The target is the N-terminal GST domain of YncG, an uncharacterized GST-like protein from Escherichia coli.

Target sequence: MIKVYGVPGWGSTISELMLTLADIPYQFVDVSGFDHEGASRELLKTLNPLCQVPTLALENDEIMTETAAIALMVLDRRPDLA

Starting antibody Fv, numbered sequentially along each chain: VH: QVQLQQSRAELARPGASVKMSCKASGYTVTNKQYQWVKQRPGQALEWIGYIFPAYDEIKNNQKFKDKATLTADKSSSTAYMQLSSLTSDDSAVYYCARSGPHAEYWGQGTTLTVSS VL: DIVLTQSPAILSVTPGDSVSLSCRASQSVSQFLHWYQQRSHESPRLLITYANNRASGIPSRFSGNGSGTDFTLNINSVETEDFGMYFCQQNDEPPRTFGGGTKLEIK

Predicted starting complex, target first:
Amino acid sequence: MIKVYGVPGWGSTISELMLTLADIPYQFVDVSGFDHEGASRELLKTLNPLCQVPTLALENDEIMTETAAIALMVLDRRPDLA
Amino acid sequence: QVQLQQSRAELARPGASVKMSCKASGYTVTNKQYQWVKQRPGQALEWIGYIFPAYDEIKNNQKFKDKATLTADKSSSTAYMQLSSLTSDDSAVYYCARSGPHAEYWGQGTTLTVSS
Amino acid sequence: DIVLTQSPAILSVTPGDSVSLSCRASQSVSQFLHWYQQRSHESPRLLITYANNRASGIPSRFSGNGSGTDFTLNINSVETEDFGMYFCQQNDEPPRTFGGGTKLEIK
């Protein structure tokens, strides 16, 4: 299952909408506070060195951070939505 | 599949030092922490610390500051923990673990017995 | 250090029962609370991350909820392979700490 690391109601909303509209299941991980030292930033450091949100972890452990790349991944799984 | 292989059981005398290893094998694409955990028989787990080799970062539980020294070798994907000034309280199973986005990988544990 | 208090210490159940295990933190850990299973003579196994995120390969009968200080692990319809120790763990504030555990045993 895809994991979406983001801030509720903020930077992950477009990614969550795309996954929901495409009927692709995901789990959300709240990393509020990621821009300061702390547990959220420590977590993001395990995923990517730029500590960006949103960050997606795909089922095969591939990491995506760019909205355009995420959209292309969604369309690749659901080409009928184009 | 990531696998963690820990070094074999150790028997040591009080006052000695031991160095344990934790070798990761298998595919991995992420910047991983190696954490170390102590478990005495019949007791809960105690966190010793982590090493985050990609960032040259080490955090120790203050309780283990003068007991455990964490190092890593990036080229061999191996983490090390040295325990110094051994006492009977150091007799335990020591686990290493490494996080992934969807799973956590644990070594089989290294049993340390400290006896006179 | 953040203290995690697990209750009950021992749960005796029959396979097929549904159970809830409690973990209470001495201060808020937000959602940085994780659940582990440890069977006799085995390494810990991660079940739930970030309060409610099931780890890969964990059966859907396991679920977690809570945030802040009060957390619950739920096991719907316990199976024989589920007997063992269950620990919560927080990594919100160093040092990372574990609860004392709940033993799930056959009645």

All structures and binding effects described here are predicted by computation, and none has been measured.

The first candidate is heavy Y50P, which replaces a tyrosine resting against target Glu42. It comes out far behind the starting design in the prediction, and no reliable bound structure emerges. Proline probably removes the ring's contact while straining the strand that leads into CDR-H2.

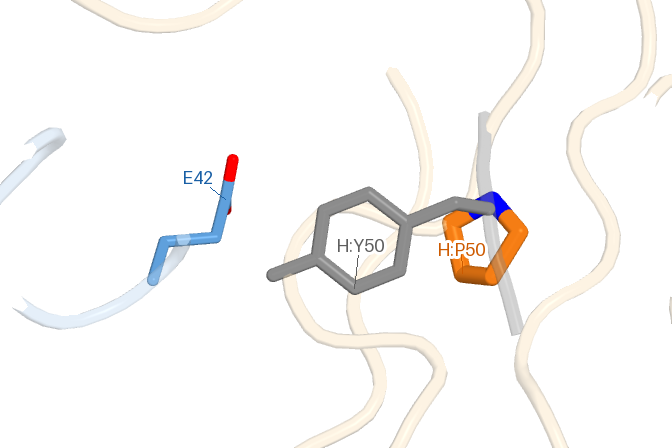
Heavy Y50P overlaid on the earlier pose near target Glu42, with the old side chain gray, the new one orange and target residues blue. These views use one predicted model apiece and draw its polar contacts as dashes; the text goes by what most predictions agree on, which may be fewer bonds.

Heavy Y55S + Y105K alters two tyrosines. Tyr55 lies against target Lys45 and hydrogen-bonds to its backbone, while Tyr105 only grazes target Asp61. The pair is computed to be strongly unfavorable. The binding position becomes uncertain, perhaps because serine is too short to do either of Tyr55's jobs.

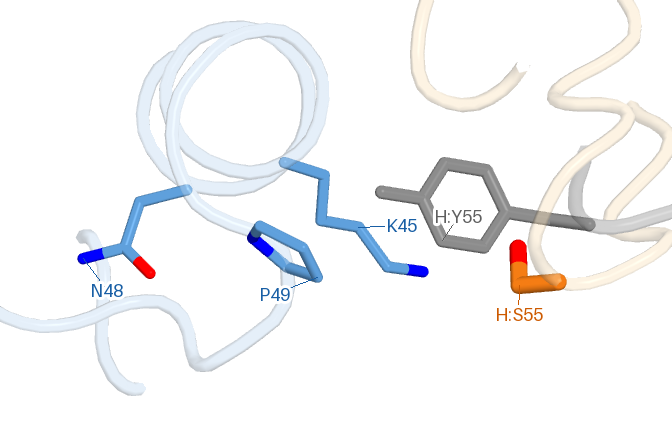
Heavy Y55S with target Lys45, Asn48 and Pro49.

Next comes heavy N31D + light Y50K + N53D. Heavy Asn31 brushes target Lys45, Thr46 and Pro49; light Tyr50 covers target Val29 and Leu43; and light Asn53 meets target Gln27. This candidate is predicted to bind far more weakly, with no dependable placement. Putting a charged lysine over two hydrophobic residues is a plausible cause, though either aspartate could contribute.

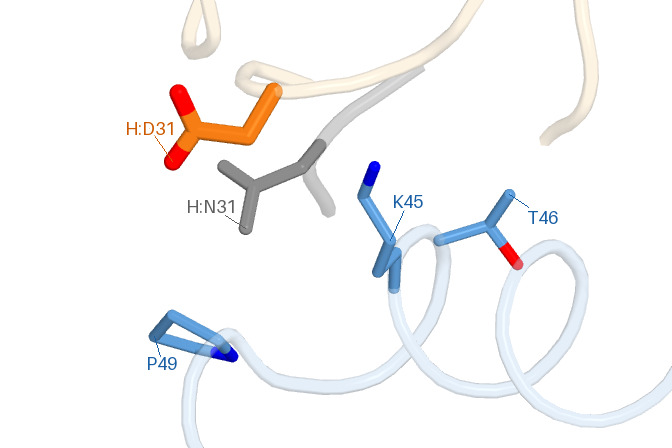
Heavy N31D overlaid on the earlier pose, with target Lys45, Thr46 and Pro49.

In heavy G100T + light S30R + N53M, the glycine and serine have no lasting target contact, and the asparagine packs only against target Gln27. The combination comes out ahead in the prediction and becomes the running best. Heavy Thr100 hydrogen-bonds to target Asp61, and light Arg30 to target Ser40 and the backbone of Ser32. Light Met53 spreads across Lys3, Gln27 and Val29 on the target's sheet, and heavy Lys59 gains a salt bridge to target Glu37. All three changes add contacts, so any of them could explain the gain.

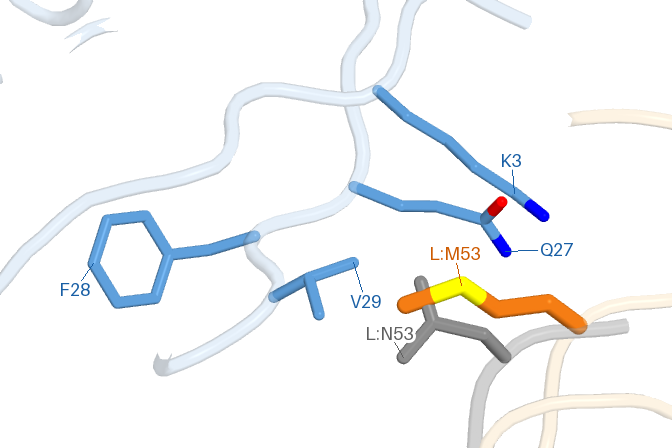
Light N53M with target Lys3, Gln27, Phe28 and Val29.

Heavy F52Q + E57W changes two CDR-H2 residues facing a target helix: Phe52 lies on target Lys45 and Thr46, and Glu57 forms a salt bridge with that lysine. The changes are predicted to be very harmful, leaving no trustworthy model of the complex. Giving up a nonpolar contact and a charge pair together probably costs too much.

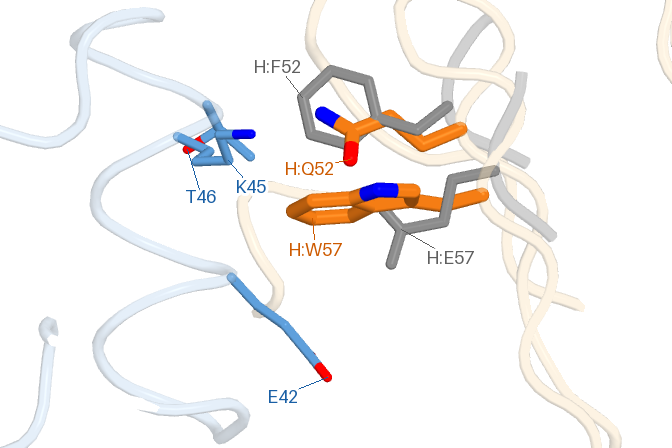
Heavy F52Q + E57W with target Glu42, Lys45 and Thr46.

Heavy N31L acts alone on the CDR-H1 asparagine that skims target Lys45, Thr46 and Pro49. It is predicted to bind more tightly and is carried forward. Leu31 settles against target Thr46 and Pro49, and its backbone hydrogen-bonds to that of Thr46, although light Arg30 lets go of target Ser40. A nonpolar side chain seems well matched to the threonine methyl group and proline ring.

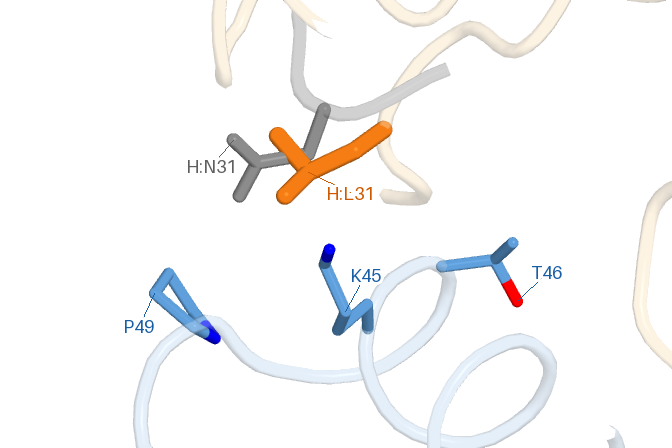
Heavy N31L with target Lys45, Thr46 and Pro49.

Heavy L31N + F52W undoes that change and enlarges the ring lying on target Lys45 and Thr46. The candidate falls far behind the running best in the prediction. Asn31 bonds to the backbone of target Lys45, and Trp52 extends its packing to target Glu42. In CDR-H3, however, Thr100 loses its bond to target Asp61, and Pro101 loses target Lys3 and Ala57. Beyond the cost of removing leucine, the bulky tryptophan may tip the binder away from the sheet.

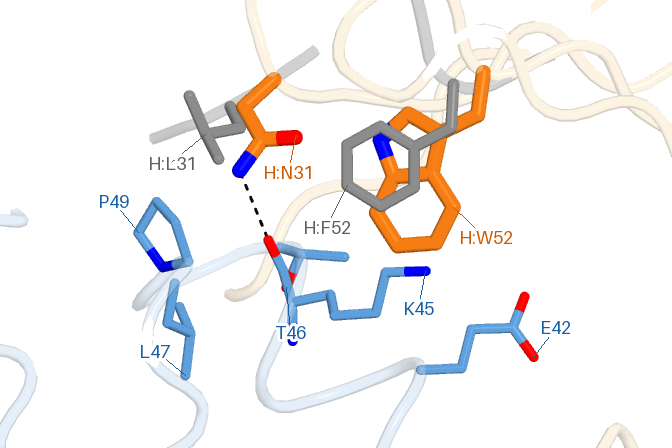
Heavy L31N + F52W with target Glu42, Lys45, Thr46, Leu47 and Pro49.

Heavy F52Y + Y55W + light D92E keeps each residue's chemical class. The two rings share target Lys45, with Phe52 also on target Thr46 and Tyr55 on target Pro49; light Asp92 is at the fringe, near target Ala39. The result is computed to be unfavorable. Tyr52 keeps only Thr46, Trp55 packs without the bond to the Lys45 backbone, and Glu92 stays peripheral. Light Arg30 regains target Ser40, but this apparently cannot offset the looser grip on Lys45.

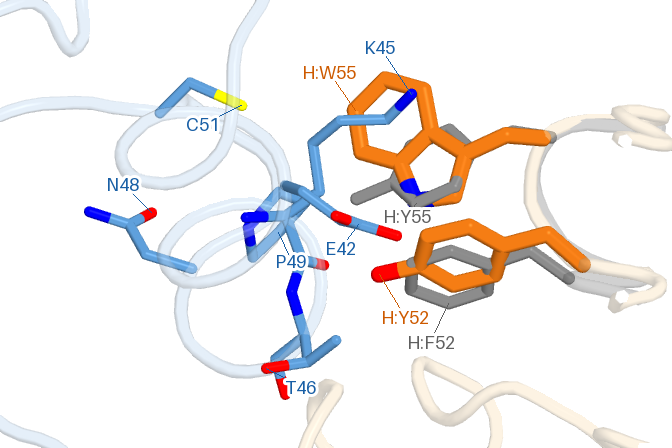
Heavy F52Y + Y55W with target Glu42, Lys45, Thr46, Asn48, Pro49 and Cys51.

Heavy F52L + light M53N + N91S replaces the ring on target Lys45 and Thr46, the methionine on the target's sheet, and an asparagine that grazes target Ala39. Weaker binding is predicted. Leu52 makes no lasting contact, Asn53 reaches only target Gln27, and Ser91 remains marginal. The lost packing probably outweighs what light Phe32 and Tyr50 gain at target Ser40 and Val29.

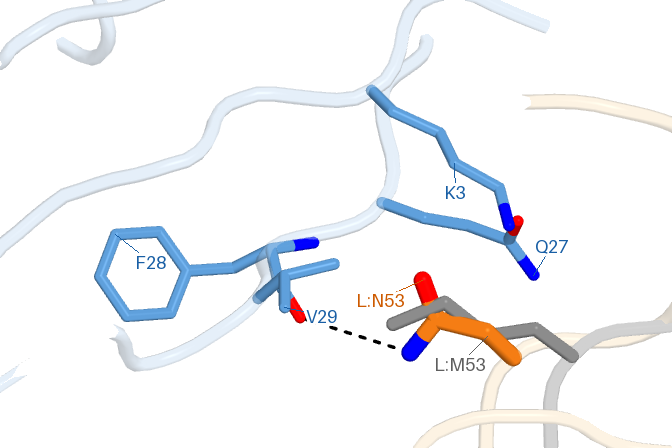
Light M53N with target Lys3, Gln27, Phe28 and Val29.

Heavy Y55P + light F32G + R96F changes the residues holding target Lys45, Ala39 and Glu42, respectively, the last through a salt bridge. It is predicted to be severely harmful, and no convincing complex forms. Removing three contacts along one helix is the likely reason, though their shares cannot be separated.

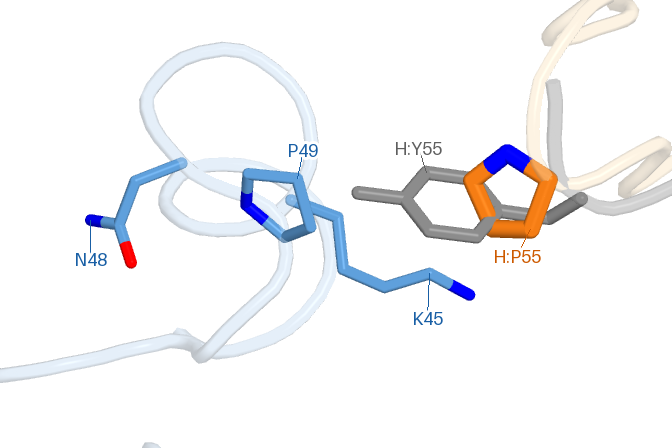
Heavy Y55P overlaid on the earlier pose, with target Lys45, Asn48 and Pro49.

Heavy Y50F + F52M removes a hydroxyl that now bonds to target Glu42, along with the ring on target Lys45 and Thr46. The pair is predicted to be harmless but no better, so the running best stays. Phe50 still lies against Glu42, while Met52 makes only glancing contact and heavy Leu31 slips off Thr46. New contacts from heavy Lys32 to target Thr46, heavy Thr100 to target Asp61 and light Arg30 to target Ser40 may compensate.

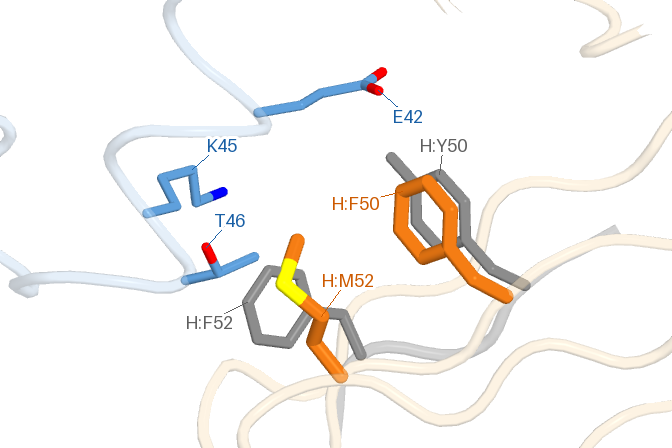
Heavy Y50F + F52M with target Glu42, Lys45 and Thr46.

Heavy Y55E + P101I changes the tyrosine on target Lys45 and Pro49, plus a CDR-H3 proline that nestles among target Leu47, Ala57 and Asp61 and bonds through its backbone to target Lys3. This candidate comes out behind in the prediction. Glu55 forms a salt bridge with Lys45 but lacks the backbone bond. Ile101 moves to target Glu42 and Leu43, while heavy Thr100 loses its bond to Asp61 and heavy His102 leaves Lys3. The proline probably helps hold the loop against the sheet.

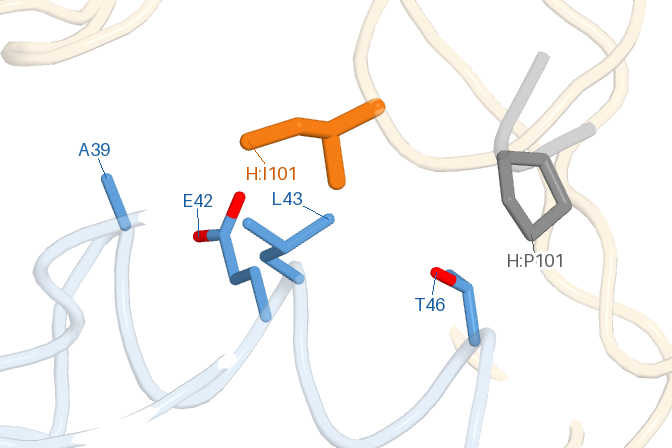
Heavy P101I with target Ala39, Glu42, Leu43 and Thr46, the old binder overlaid on the new pose.

Light R30W + D92F puts aromatic rings where arginine bonds to the backbone of target Ser32 and aspartate skims target Ala39. The computed effect is about neutral, and neither change is kept. Trp30 finds no stable partner and Phe92 hardly reaches Ala39, suggesting that these edge positions matter little.

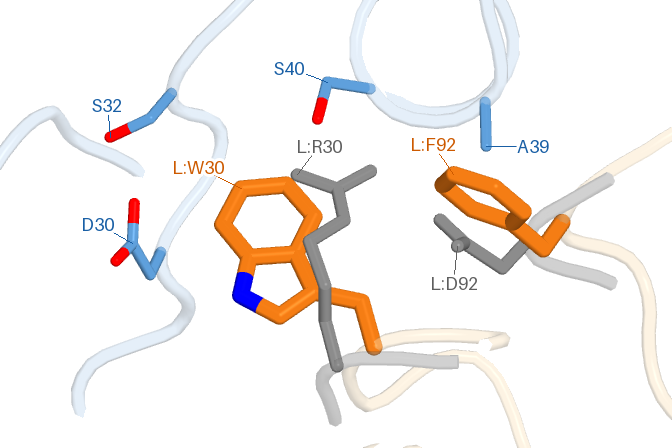
Light R30W + D92F with target Asp30, Ser32, Ala39 and Ser40.

Heavy F52M + light L33F again replaces the ring on target Lys45 and Thr46, this time alongside a leucine with no steady target contact. The pair is computed to be favorable and becomes the running best. Met52 only brushes the helix, and Phe33 makes no lasting contact. Heavy Lys59 gains a salt bridge to target Glu42 and light Tyr50 packs on target Val29, while heavy Leu31 leaves target Thr46 and heavy Tyr50 loses its bond to Glu42. The new side chains' contacts do not explain the gain, which may be indirect.

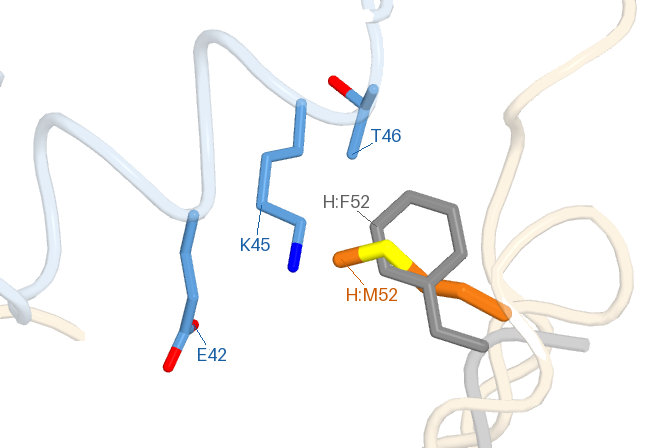
Heavy F52M with target Glu42, Lys45 and Thr46.

Heavy L31I + light F32L + R96K alters a leucine now without steady contact, the ring on target Ala39 and Ser40, and the arginine paired with target Glu42. The set is predicted to bind more weakly. Ile31 gains no contact, and Leu32 covers only Ala39. Lys96 keeps the salt bridge, but heavy Lys59 loses its own to Glu42. Reduced coverage and charge pairing along the helix may be responsible.

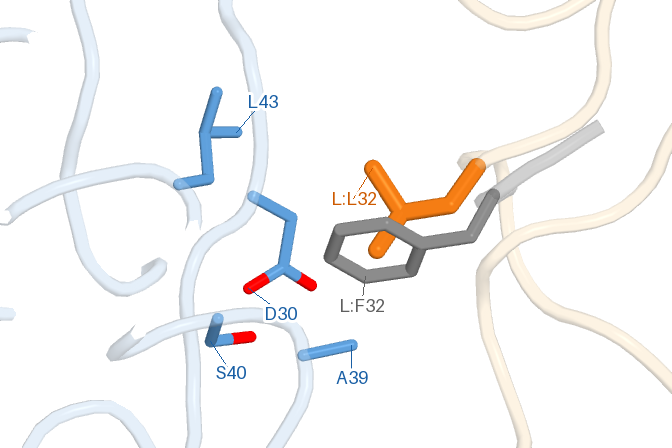
Light F32L with target Asp30, Ala39, Ser40 and Leu43.

In heavy Q33P + A54Y, the glutamine barely reaches target Thr46 and the alanine has no regular partner. The candidate comes out about level in the prediction and is set aside. Pro33 packs against Thr46, Tyr54 meets target Pro49, and neighboring residues add contacts, but heavy Pro101 loses target Leu47. Gains at the rim may be canceled by that loss at the center.

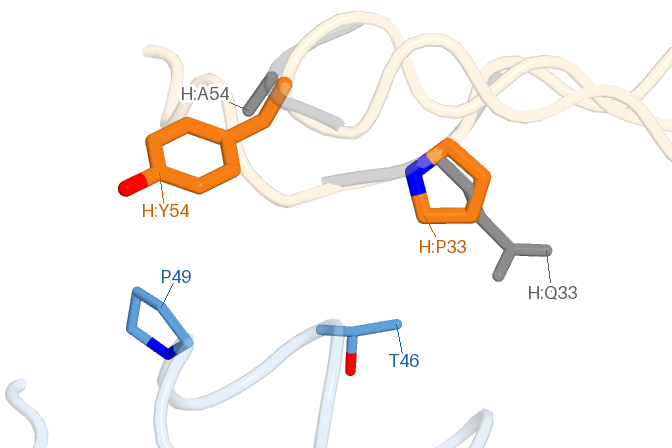
Heavy Q33P + A54Y with target Thr46 and Pro49.

Light D92Y replaces only the aspartate at the edge of target Ala39. It is predicted to make no real difference and is not kept. Tyr92 remains just as peripheral, which probably explains the result, even though heavy Tyr50 regains its bond to target Glu42 and light Arg30 pairs with target Asp30.

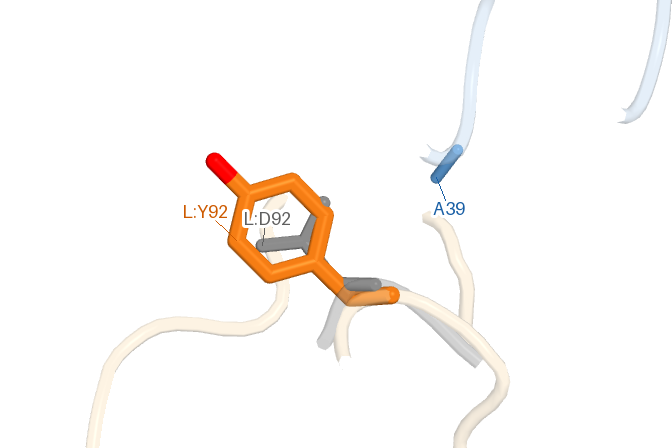
Light D92Y with target Ala39.

The overall best carries heavy N31L + F52M + G100T and light S30R + L33F + N53M. It has a confidently modelled interface and is predicted to bind far more tightly than the starting design.

Final design: VH: QVQLQQSRAELARPGASVKMSCKASGYTVTLKQYQWVKQRPGQALEWIGYIMPAYDEIKNNQKFKDKATLTADKSSSTAYMQLSSLTSDDSAVYYCARSTPHAEYWGQGTTLTVSS VL: DIVLTQSPAILSVTPGDSVSLSCRASQSVRQFFHWYQQRSHESPRLLITYANMRASGIPSRFSGNGSGTDFTLNINSVETEDFGMYFCQQNDEPPRTFGGGTKLEIK

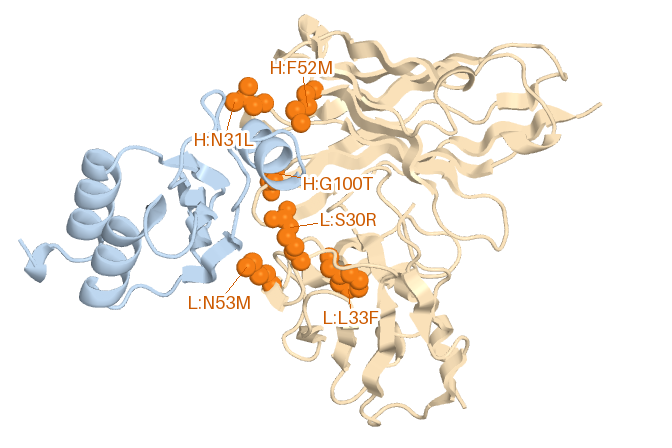
The final complex, with the target pale blue, the binder pale orange and side chains that differ from the start as orange spheres.

The predictions favor a binder that grips both the target's helix around Glu42 and Lys45 and the neighboring sheet. On the helix, target Glu42 takes positive partners, light Arg96 and heavy Lys59, with an aromatic ring at heavy 50. Target Lys45 takes heavy Glu57 for its charge and heavy Tyr55 for packing and a backbone bond. Light Phe32 covers target Ala39 and Ser40. Heavy 52 accommodates phenylalanine or methionine, and leucine is favored over asparagine at heavy 31, although its contacts do not persist.

On the sheet, heavy Thr100, Pro101 and His102 supply hydrogen bonds and close packing around target Lys3, Ala57 and Asp61. Light Tyr50 and Met53 provide broad, largely nonpolar cover for target Val29 and its neighbors.

The predictions argue against proline at heavy 50 and, from combined changes only, against replacing heavy Tyr55 or Pro101, enlarging heavy 52, shrinking light Phe32, or putting charges at light 50 and 53. Extra aromatic bulk at the rim, at light 30 and 92 or heavy 54, brings no computed benefit.